# Redesigning a minibinder for ribosome-binding factor A

The target is ribosome-binding factor A from Planctomycetia.

Target sequence: MSSRRVLKAAQAIREVVGMAILADLKDPRIENATITKVEVAPDMRQAKVSVSVMGDDAKQRLCVSGLQSAAGYLQSKIAKRIDTRYTPRLKFELDMGVKKSIELAKVLDEVLPPEDLPPTESLDARAEDTELEELTDQEEE

Starting binder: SRAEAIASEAARRMLEIATPEEAVLGVMIYLHNSPHRISPEIARFLFDLLIAAAPEEQREDLQSQADLSVKQLRFLIERWRRERGEANQ

Predicted structure:
């Protein structure tokens, strides 16, 4: 029994599902979701994907339902990424245990620079000379 | 550096109220909600500090989560800027 195989599968699932939520899945129920945990069963036949969803209870339930509806599509993408006898079947669950997220966000708000990133295009988006984006391009090095 | 100093203070305060695992998840959620508030550099340092505080058996999985989260942060920053730009009517 190899825990490395389970960990590698969990990593692949996290990457496929995480990027799909942002870029690939078009279901309007799927928004504001963050993967908080991926647990692959030792036999590699099932994976539990816990997600944190911003919003009220109804939005949270709709998001999990949308993710579950997409499970077949996601499983086919995962199958191309891993070399196993089984592609784990995905079960999406709401992560109710990230209960300190509000308190942690307050800490980050206090510690991070009190920088207000002014909307460069709030009322005068036609002004070309307000694009100082060149400073951020240097981060690509 | 300044980024390291900011990340060190954030990690210290977060670990006063949360386990390393909870803190990593808290940063991940924060990035989704407020991508304009944190640079990838600060986010990387912060994740590294929180993961170093975690039990050794958790570190590989937390590192995988952090790596994905930083990749997502660049995507989220671009989306945030585009959405504000489209409000320019």
């Amino acid at each position: 029994m190899s825990s490395r195989r389970v960990l590698k599968a969990a990593q692949a699932i996290r990457e496929v599902v995480g990027m799909a939520i942002l870029a690939d899945l078009k279901d309007p129920r799927i928004e504001n979701a963050t993967i908080t945990k991926v647990e692959v069963a030792p036999d590699m036949r099932q994976a539990k994907v816990s997600v944190s969803v911003m919003g009220d209870d109804a939005k949270q339930r709709l998001c999990v339902s949308g993710l579950q509806s997409a499970a077949g599509y996601l499983q086919s993408k995962i199958a191309k990424r891993i070399d196993t006898r089984y592609t784990p079947r995905l079960k999406f669950e709401l992560d109710m245990g990230v209960k300190k997220s509000i308190e942690l966000a307050k800490v980050l708000d206090e510690v991070l620079p009190p920088e207000d990133l002014p909307p460069t295009e709030s009322l005068d988006a036609r002004a070309e000379d307000t694009e100082l984006e060149e400073l951020t391009d240097q981060e690509e090095e | 550096s300044r980024a390291e100093a900011i990340a060190s203070e954030a990690a210290r305060r977060m670990l006063e109220i949360a386990t390393p695992e909870e803190a990593v998840l808290g940063v991940m959620i924060y990035l989704h909600n407020s991508p304009h508030r944190i640079s990838p550099e600060i986010a990387r340092f912060l994740f590294d500090l929180l993961i170093a505080a975690a039990p050794e058996e958790q570190r590989e999985d937390l590192q995988s989560q952090a790596d994905l989260s930083v990749k997502q942060l660049r995507f989220l920053i671009e989306r945030w800027r585009r959405e504000r730009g489209e409000a320019n009517q």

Every structure and binding outcome here is computed rather than measured.

## What do leucine 25 to glutamine, histidine 32 to arginine and glutamine 72 to leucine do?

Computed binding stays about level, so the starting binder remains the reference, the best design so far and the base for the next trial. The binder loses hydrogen bonds to the target's Thr34 and Gly18, but Gln25 makes one to the Thr36 backbone, and Leu72 lies against target Gly18, Met19 and Leu22. Gains and losses may cancel.

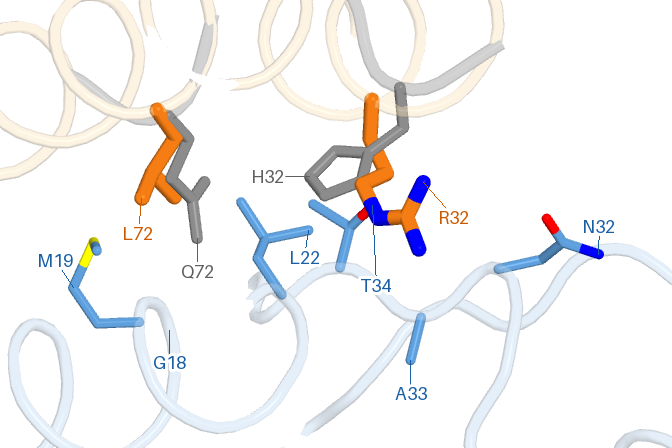
Histidine 32 to arginine and glutamine 72 to leucine, with old side chains gray, new ones orange, and target residues including Gly18, Leu22 and Thr34 blue. Dashes in these pictures mark polar contacts in a single prediction; the text follows the consensus of the predictions, so the two can differ.

## How do isoleucine 29 to phenylalanine, glutamine 65 to phenylalanine and asparagine 88 to tyrosine fare?

The modelled interaction hardly changes, and the reference stands. Phe29 trades the target's Ser52 for Ser101, while Phe65 keeps target Arg14 and reaches Ile35, Thr36 and Lys37. Tyr88 finds no lasting partner. Touching more of the target brings no evident benefit here.

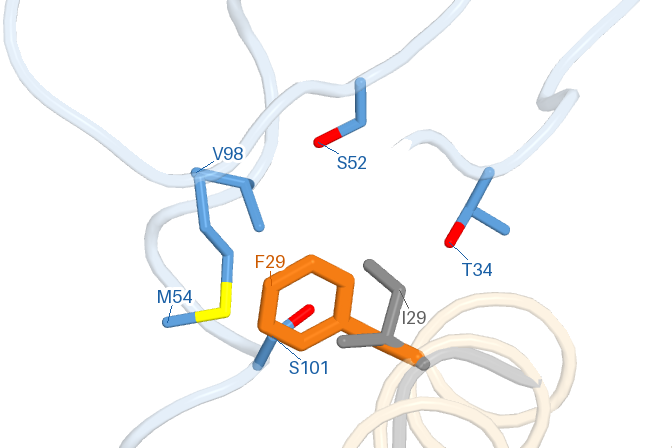
Isoleucine 29 to phenylalanine, near target Ser52, Val98 and Ser101.

## What about isoleucine 17 to valine, glutamine 65 to glutamate and arginine 84 to isoleucine?

Together they are expected to hurt, and are dropped. The shorter Val17 no longer reaches target Leu104, and the binder's Glu22 loses its salt bridge to Lys100. Glu65 gains one with target Arg14, while position 84 stays off the interface. Lost hydrophobic contact may contribute, though no change is isolated.

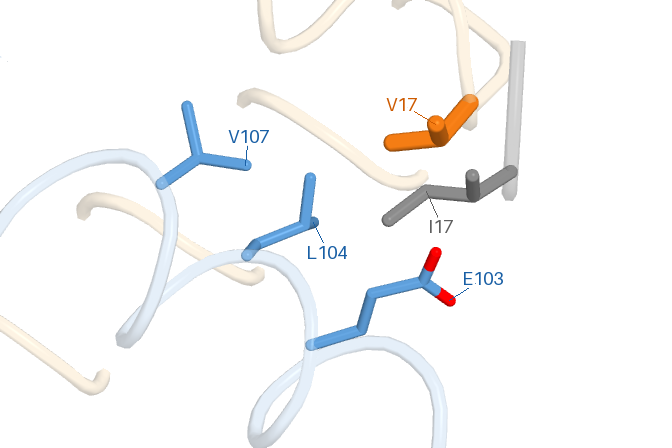
Isoleucine 17 to valine, near target Glu103, Leu104 and Val107.

## What follows from leucine 25 to glutamine, glycine 26 to leucine and arginine 81 to lysine?

Computed binding goes down, so the reference holds. Leu26 meets target Ser101 and Leu104, where glycine only grazed Leu104, but binder positions 25 and 29 both lose the target's Val98. Lys81 has no stable contact. The added bulk at 26 may disturb its neighbours' fit.

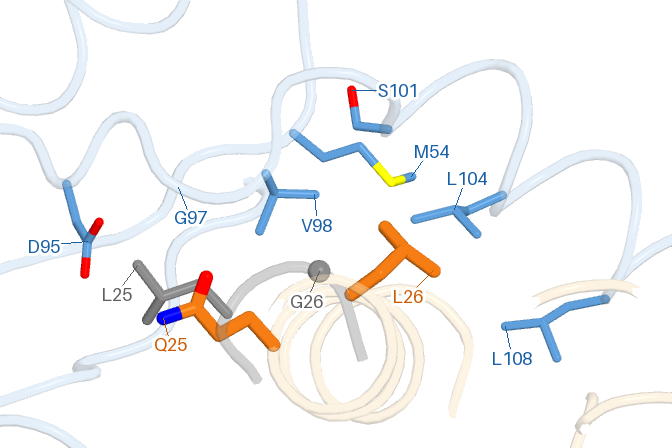
Glycine 26 to leucine and leucine 25 to glutamine, near target Val98, Ser101 and Leu104.

## What does leucine 68 to proline do?

The modelled interaction gets weaker, and leucine stays. From the binder's fourth helix, Leu68 spans target Arg14, Glu15 and Met19. Proline loses Met19, the binder shifts, and its Gln72 gives up a hydrogen bond to target Gly18. Both proline's short reach and its tendency to distort helices could be responsible.

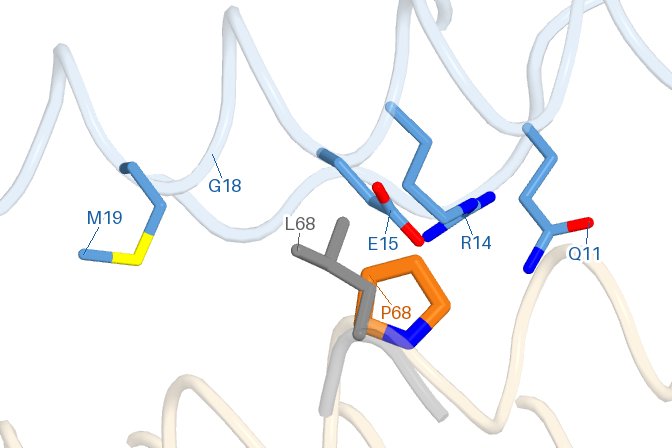
Leucine 68 to proline, near target Arg14, Glu15 and Met19.

## How do glutamate 22 to lysine, glutamate 78 to proline and asparagine 88 to leucine fare?

This design is more likely to bind, by the model, and becomes the reference. Lys22 still touches target Lys100 but forfeits the salt bridge. Pro78 makes no lasting contact, and Leu88 only brushes target Glu140. Elsewhere, binder Ala18 reaches Lys100 and binder Glu60 pairs with Arg4. The changed residues' own contacts don't explain the gain.

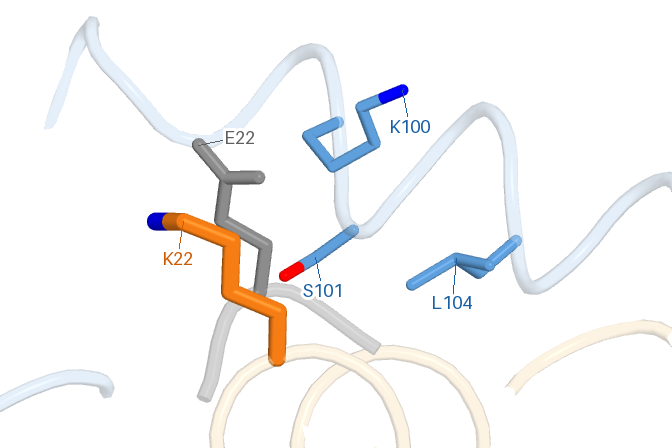
Glutamate 22 to lysine, near target Lys100, Ser101 and Leu104.

## What happens with lysine 22 to glutamate, histidine 32 to arginine and leucine 88 to asparagine?

Predicted binding is much the same, and none of these is kept. Glu22 regains its salt bridge with target Lys100, and Arg32 hydrogen-bonds to the target's Ala33 backbone. Undoing two earlier changes at little cost hints that Pro78 matters, but Arg32 could be masking a loss.

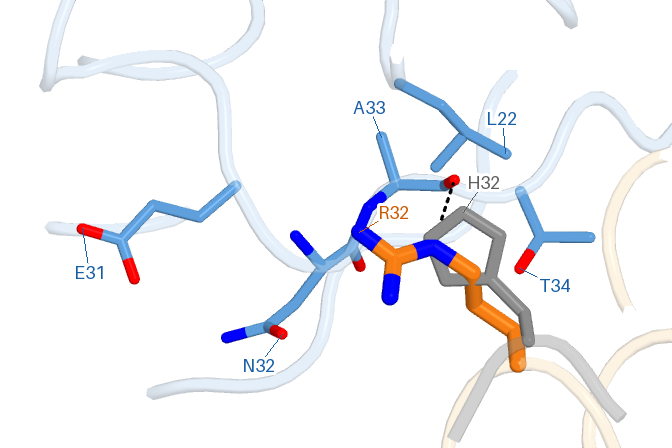
Histidine 32 to arginine, near target Leu22, Asn32 and Ala33.

## What does methionine 28 to arginine do?

Computed binding goes up, making this the new reference. Met28, in the binder's second helix, only skims target Thr34 and Ile35. Arginine hydrogen-bonds to the backbone of Ile35, which lies in a strand. Its long side chain is well suited to reaching backbone oxygens, and that bond seems to outweigh the nearby positive charge of target Arg14.

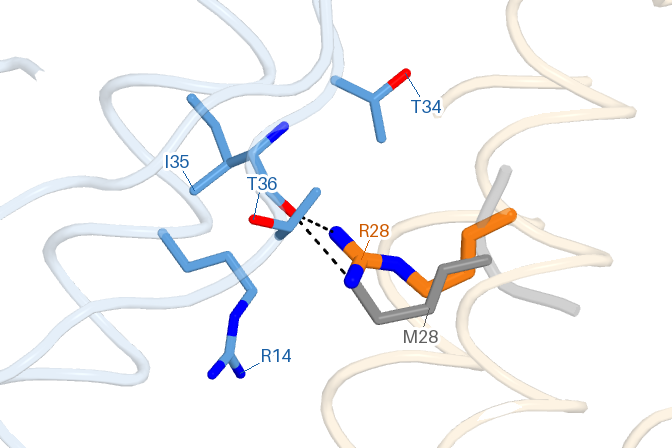
Methionine 28 to arginine, near target Arg14, Thr34 and Ile35.

## Does arginine 74 to lysine alter the prediction?

Hardly, and the reference is unchanged. Lysine loses arginine's contact with target Glu134, while binder Asp61 gains a hydrogen bond to Gln11. The contact with the target's acidic tail looks dispensable.

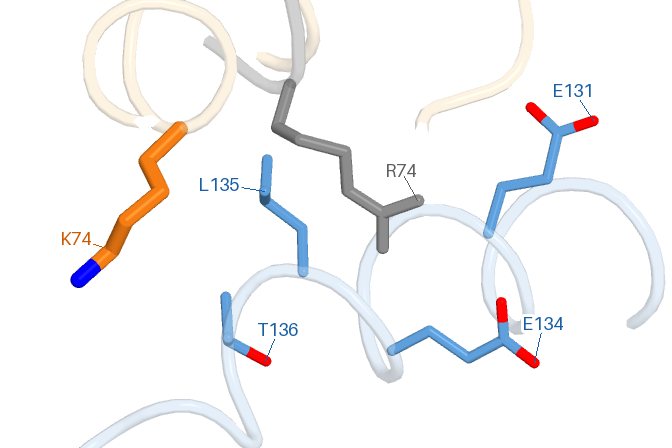
Arginine 74 to lysine, near target Glu131 and Glu134.

## What about arginine 84 to histidine?

Computed binding holds steady, and the change is not adopted. Neither side chain, late in the binder's fourth helix, keeps in touch with the target, which probably explains the indifference.

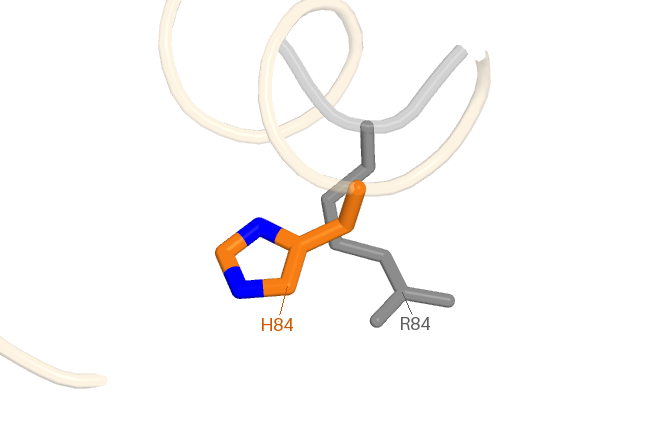
Arginine 84 to histidine, with no target residue close enough to draw.

## What do leucine 25 to glutamine, isoleucine 29 to asparagine and aspartate 61 to glutamate do?

The modelled interaction gets much weaker, and all three are discarded. Asn29 hydrogen-bonds to target Ser52 and Ser101 but loses Thr34. Glu61 keeps the salt bridge to target Arg14 but loses Leu7, and Gln25 still touches target Thr36. Burying polar groups means stripping away their water, a cost the new bonds may not repay.

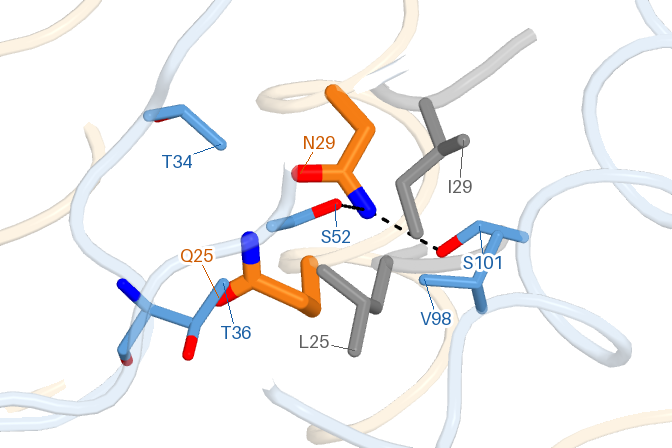
Isoleucine 29 to asparagine and leucine 25 to glutamine, near target Thr34, Thr36, Ser52 and Ser101.

## How does arginine 79 to lysine fare?

It is expected to make little difference, so arginine stays. Lysine loses both the contact with target Leu22 and the hydrogen bond to its backbone, while binder Arg28 picks up Thr34. That bond apparently contributes little.

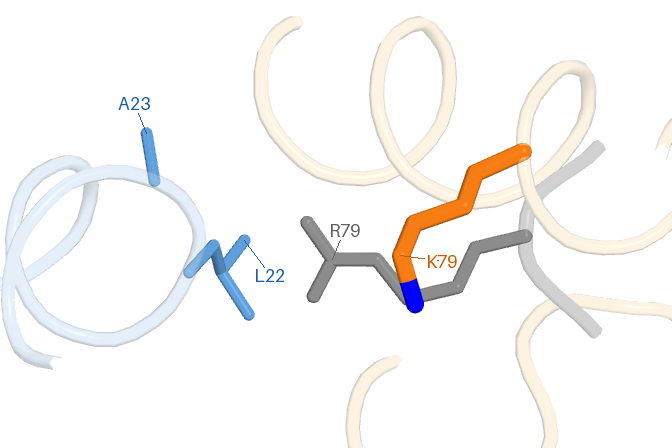
Arginine 79 to lysine, near target Leu22 and Ala23.

## What follows from arginine 37 to lysine, glutamine 72 to serine and leucine 76 to proline?

Computed binding falls sharply, and the reference stands. Lys37 keeps the salt bridge to target Asp109 but lets go of Leu112 and Pro113. Ser72 loses the hydrogen bond to target Gly18 and scarcely reaches Leu22, which Pro76 leaves altogether. The binder shifts, plausibly because two separate patches loosen at once.

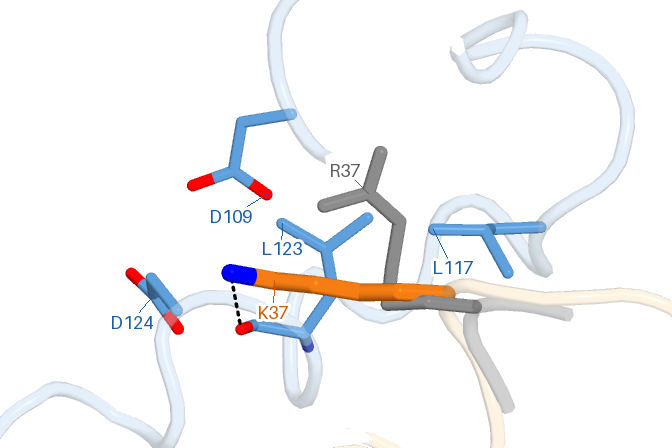
Arginine 37 to lysine, near target Asp109 and Leu117, with the old binder laid onto the new pose.

## What does glutamate 41 to lysine do?

The design is about as likely to bind, by the model, and is not carried forward. Position 41, in the binder's third helix, has no stable target contact with either charge. Binder Glu60 and Lys71 lose their contacts with target Arg4 and Met19 at little apparent cost.

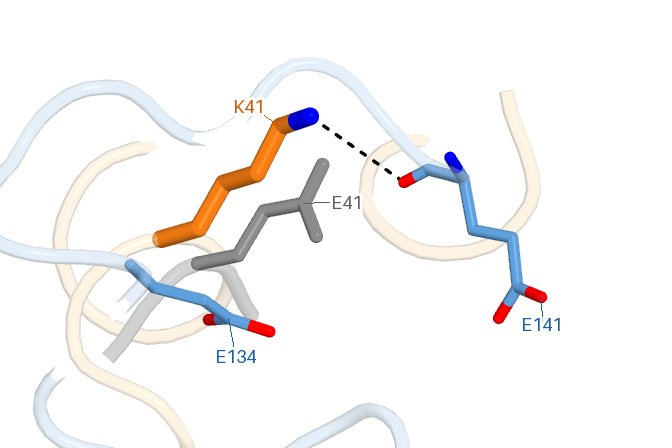
Glutamate 41 to lysine, with target Glu134 and Glu141.

## Does glutamine 65 to aspartate alter the prediction?

Yes, the modelled interaction gets far weaker, and glutamine stays. Asp65 adds a salt bridge to target Arg14, and the losses elsewhere match those tolerated in the previous trial, so the contacts don't explain the drop. Glutamate here was also part of a setback, which suggests that negative charge suits this site poorly, perhaps because binder Asp61 already pairs with Arg14.

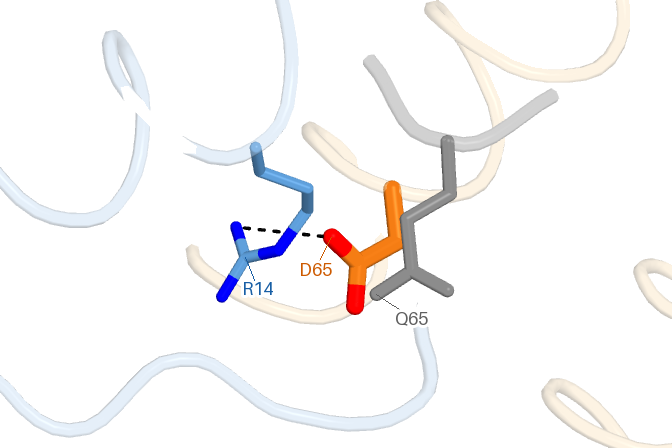
Glutamine 65 to aspartate, beside target Arg14.

## What happens with lysine 22 to glutamine, arginine 74 to glutamate and phenylalanine 75 to aspartate?

These changes are expected to hurt badly, and none is kept. Gln22 touches target Lys100, but Glu74 loses target Glu134, Asp75 loses target Met19, and the binder moves. Since the Glu134 contact seemed expendable earlier, replacing an aromatic ring with a charge beside Met19 is a reasonable, unproven suspect.

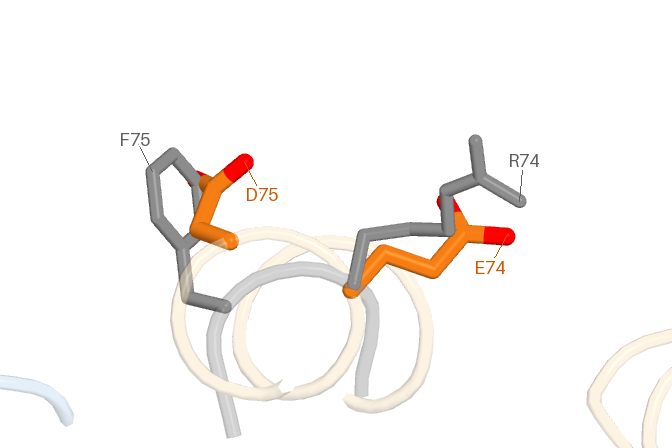
Phenylalanine 75 to aspartate and arginine 74 to glutamate, with the old binder laid onto the new pose and no target residue close enough to draw.

## How do arginine 2 to glutamate, alanine 10 to arginine and glutamine 65 to glutamate fare?

The design is far less likely to bind, by the model, so the reference holds. Arg10 reaches target Leu108 as well as Val111, but the binder shifts and its Glu9, Met14 and Ile17 each lose a contact. Glu2 has no lasting partner, and Glu65 stays against target Arg14. Crowding at 10 and negative charge at 65 could both contribute.

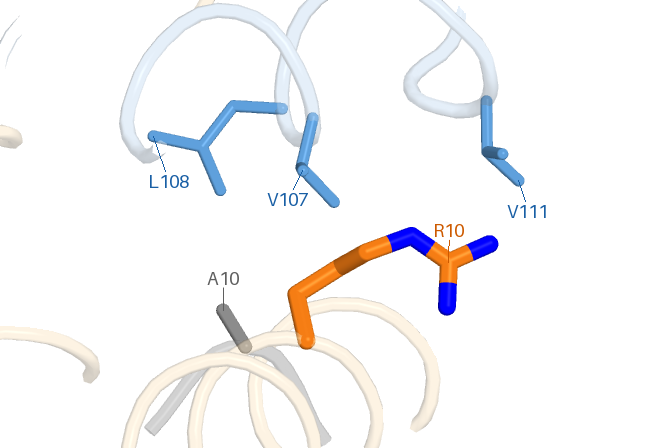
Alanine 10 to arginine, near target Val107, Leu108 and Val111.

## What does alanine 10 to lysine do?

Computed binding drops steeply, and alanine stays. Ala10 sits directly against target Val111. Lysine instead touches Val107 and forms a salt bridge with target Glu110, while binder Arg13 loses its own bridge to that residue and the pose moves. As with arginine, a long, charged side chain seems to disrupt a close fit between helices.

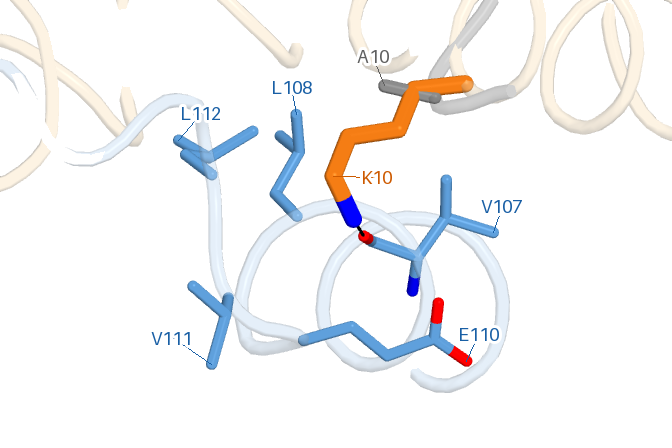
Alanine 10 to lysine, near target Val107, Glu110 and Val111.

## What about isoleucine 17 to tyrosine, histidine 32 to leucine and arginine 81 to asparagine?

Binding becomes much less likely, by the model, and the changes are dropped. The binder cannot be placed reliably, so its new contacts are unknown. In the reference, Ile17 rests on target Glu103 and Leu104, His32 hydrogen-bonds to the target's Ala33 backbone, and Arg81 has no steady partner. Tyrosine may be too bulky, and leucine's side chain cannot hydrogen-bond, but neither explanation is tested alone.

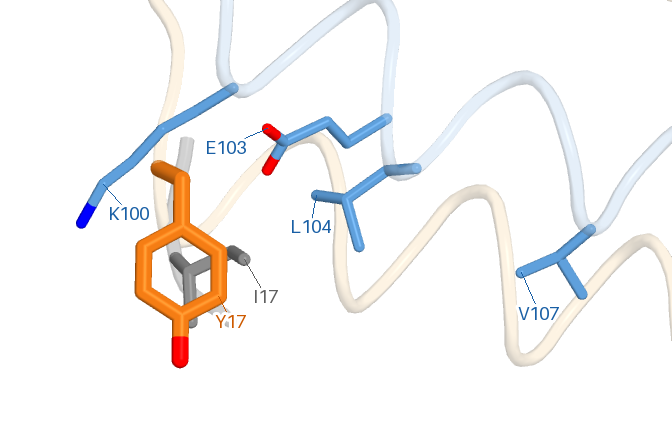
Isoleucine 17 to tyrosine, with target Lys100, Glu103, Leu104 and Val107.

## The resulting design

The best design carries glutamate 22 to lysine, methionine 28 to arginine, glutamate 78 to proline and asparagine 88 to leucine. Its modelled interaction is far stronger than the starting binder's, and its interface is predicted with confidence.

Final binder: SRAEAIASEAARRMLEIATPEKAVLGVRIYLHNSPHRISPEIARFLFDLLIAAAPEEQREDLQSQADLSVKQLRFLIPRWRRERGEALQ

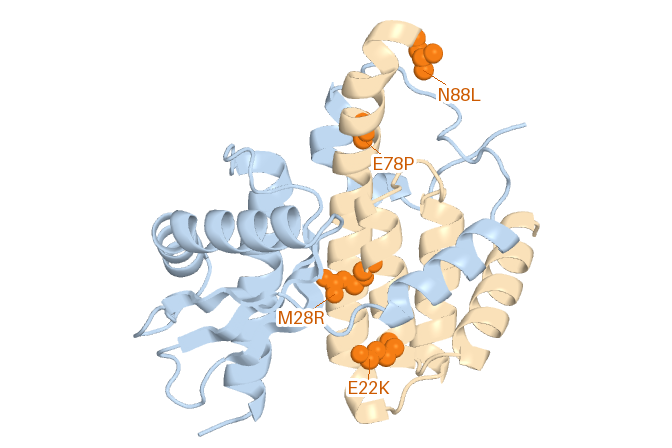
The whole final complex, with the target pale blue, the binder pale orange and the side chains that differ from the start as orange spheres.

## What this target wants from a binder

The predictions favor a close, largely hydrophobic fit along the target's Leu104, Val107, Leu108 and Val111. The binder supplies a small Ala10 and nonpolar Met14 and Ile17, with Arg13 pairing with target Glu110. Binder Tyr30 and Arg37 engage target Asp109 and Leu112, though neither is tested alone.

Along the target's strand from Ala33 to Thr36, the favored design combines nonpolar Leu25 and Ile29 with side chains at 28 and 32 that hydrogen-bond to the target backbone. Arginine at 28 is the only change that raises computed binding when tried by itself.

Against the target's helix from Arg14 to Leu22, the predictions favor leucine at binder position 68, an uncharged residue at 65 and, less certainly, hydrophobic residues at 75 and 76.

They disfavor long, positively charged side chains at 10, acids at 65, and proline at helical positions that touch the target, although proline is accepted at 78, off the interface. A new salt bridge or hydrogen bond is not enough to justify a change: several designs gain one while their computed binding falls sharply.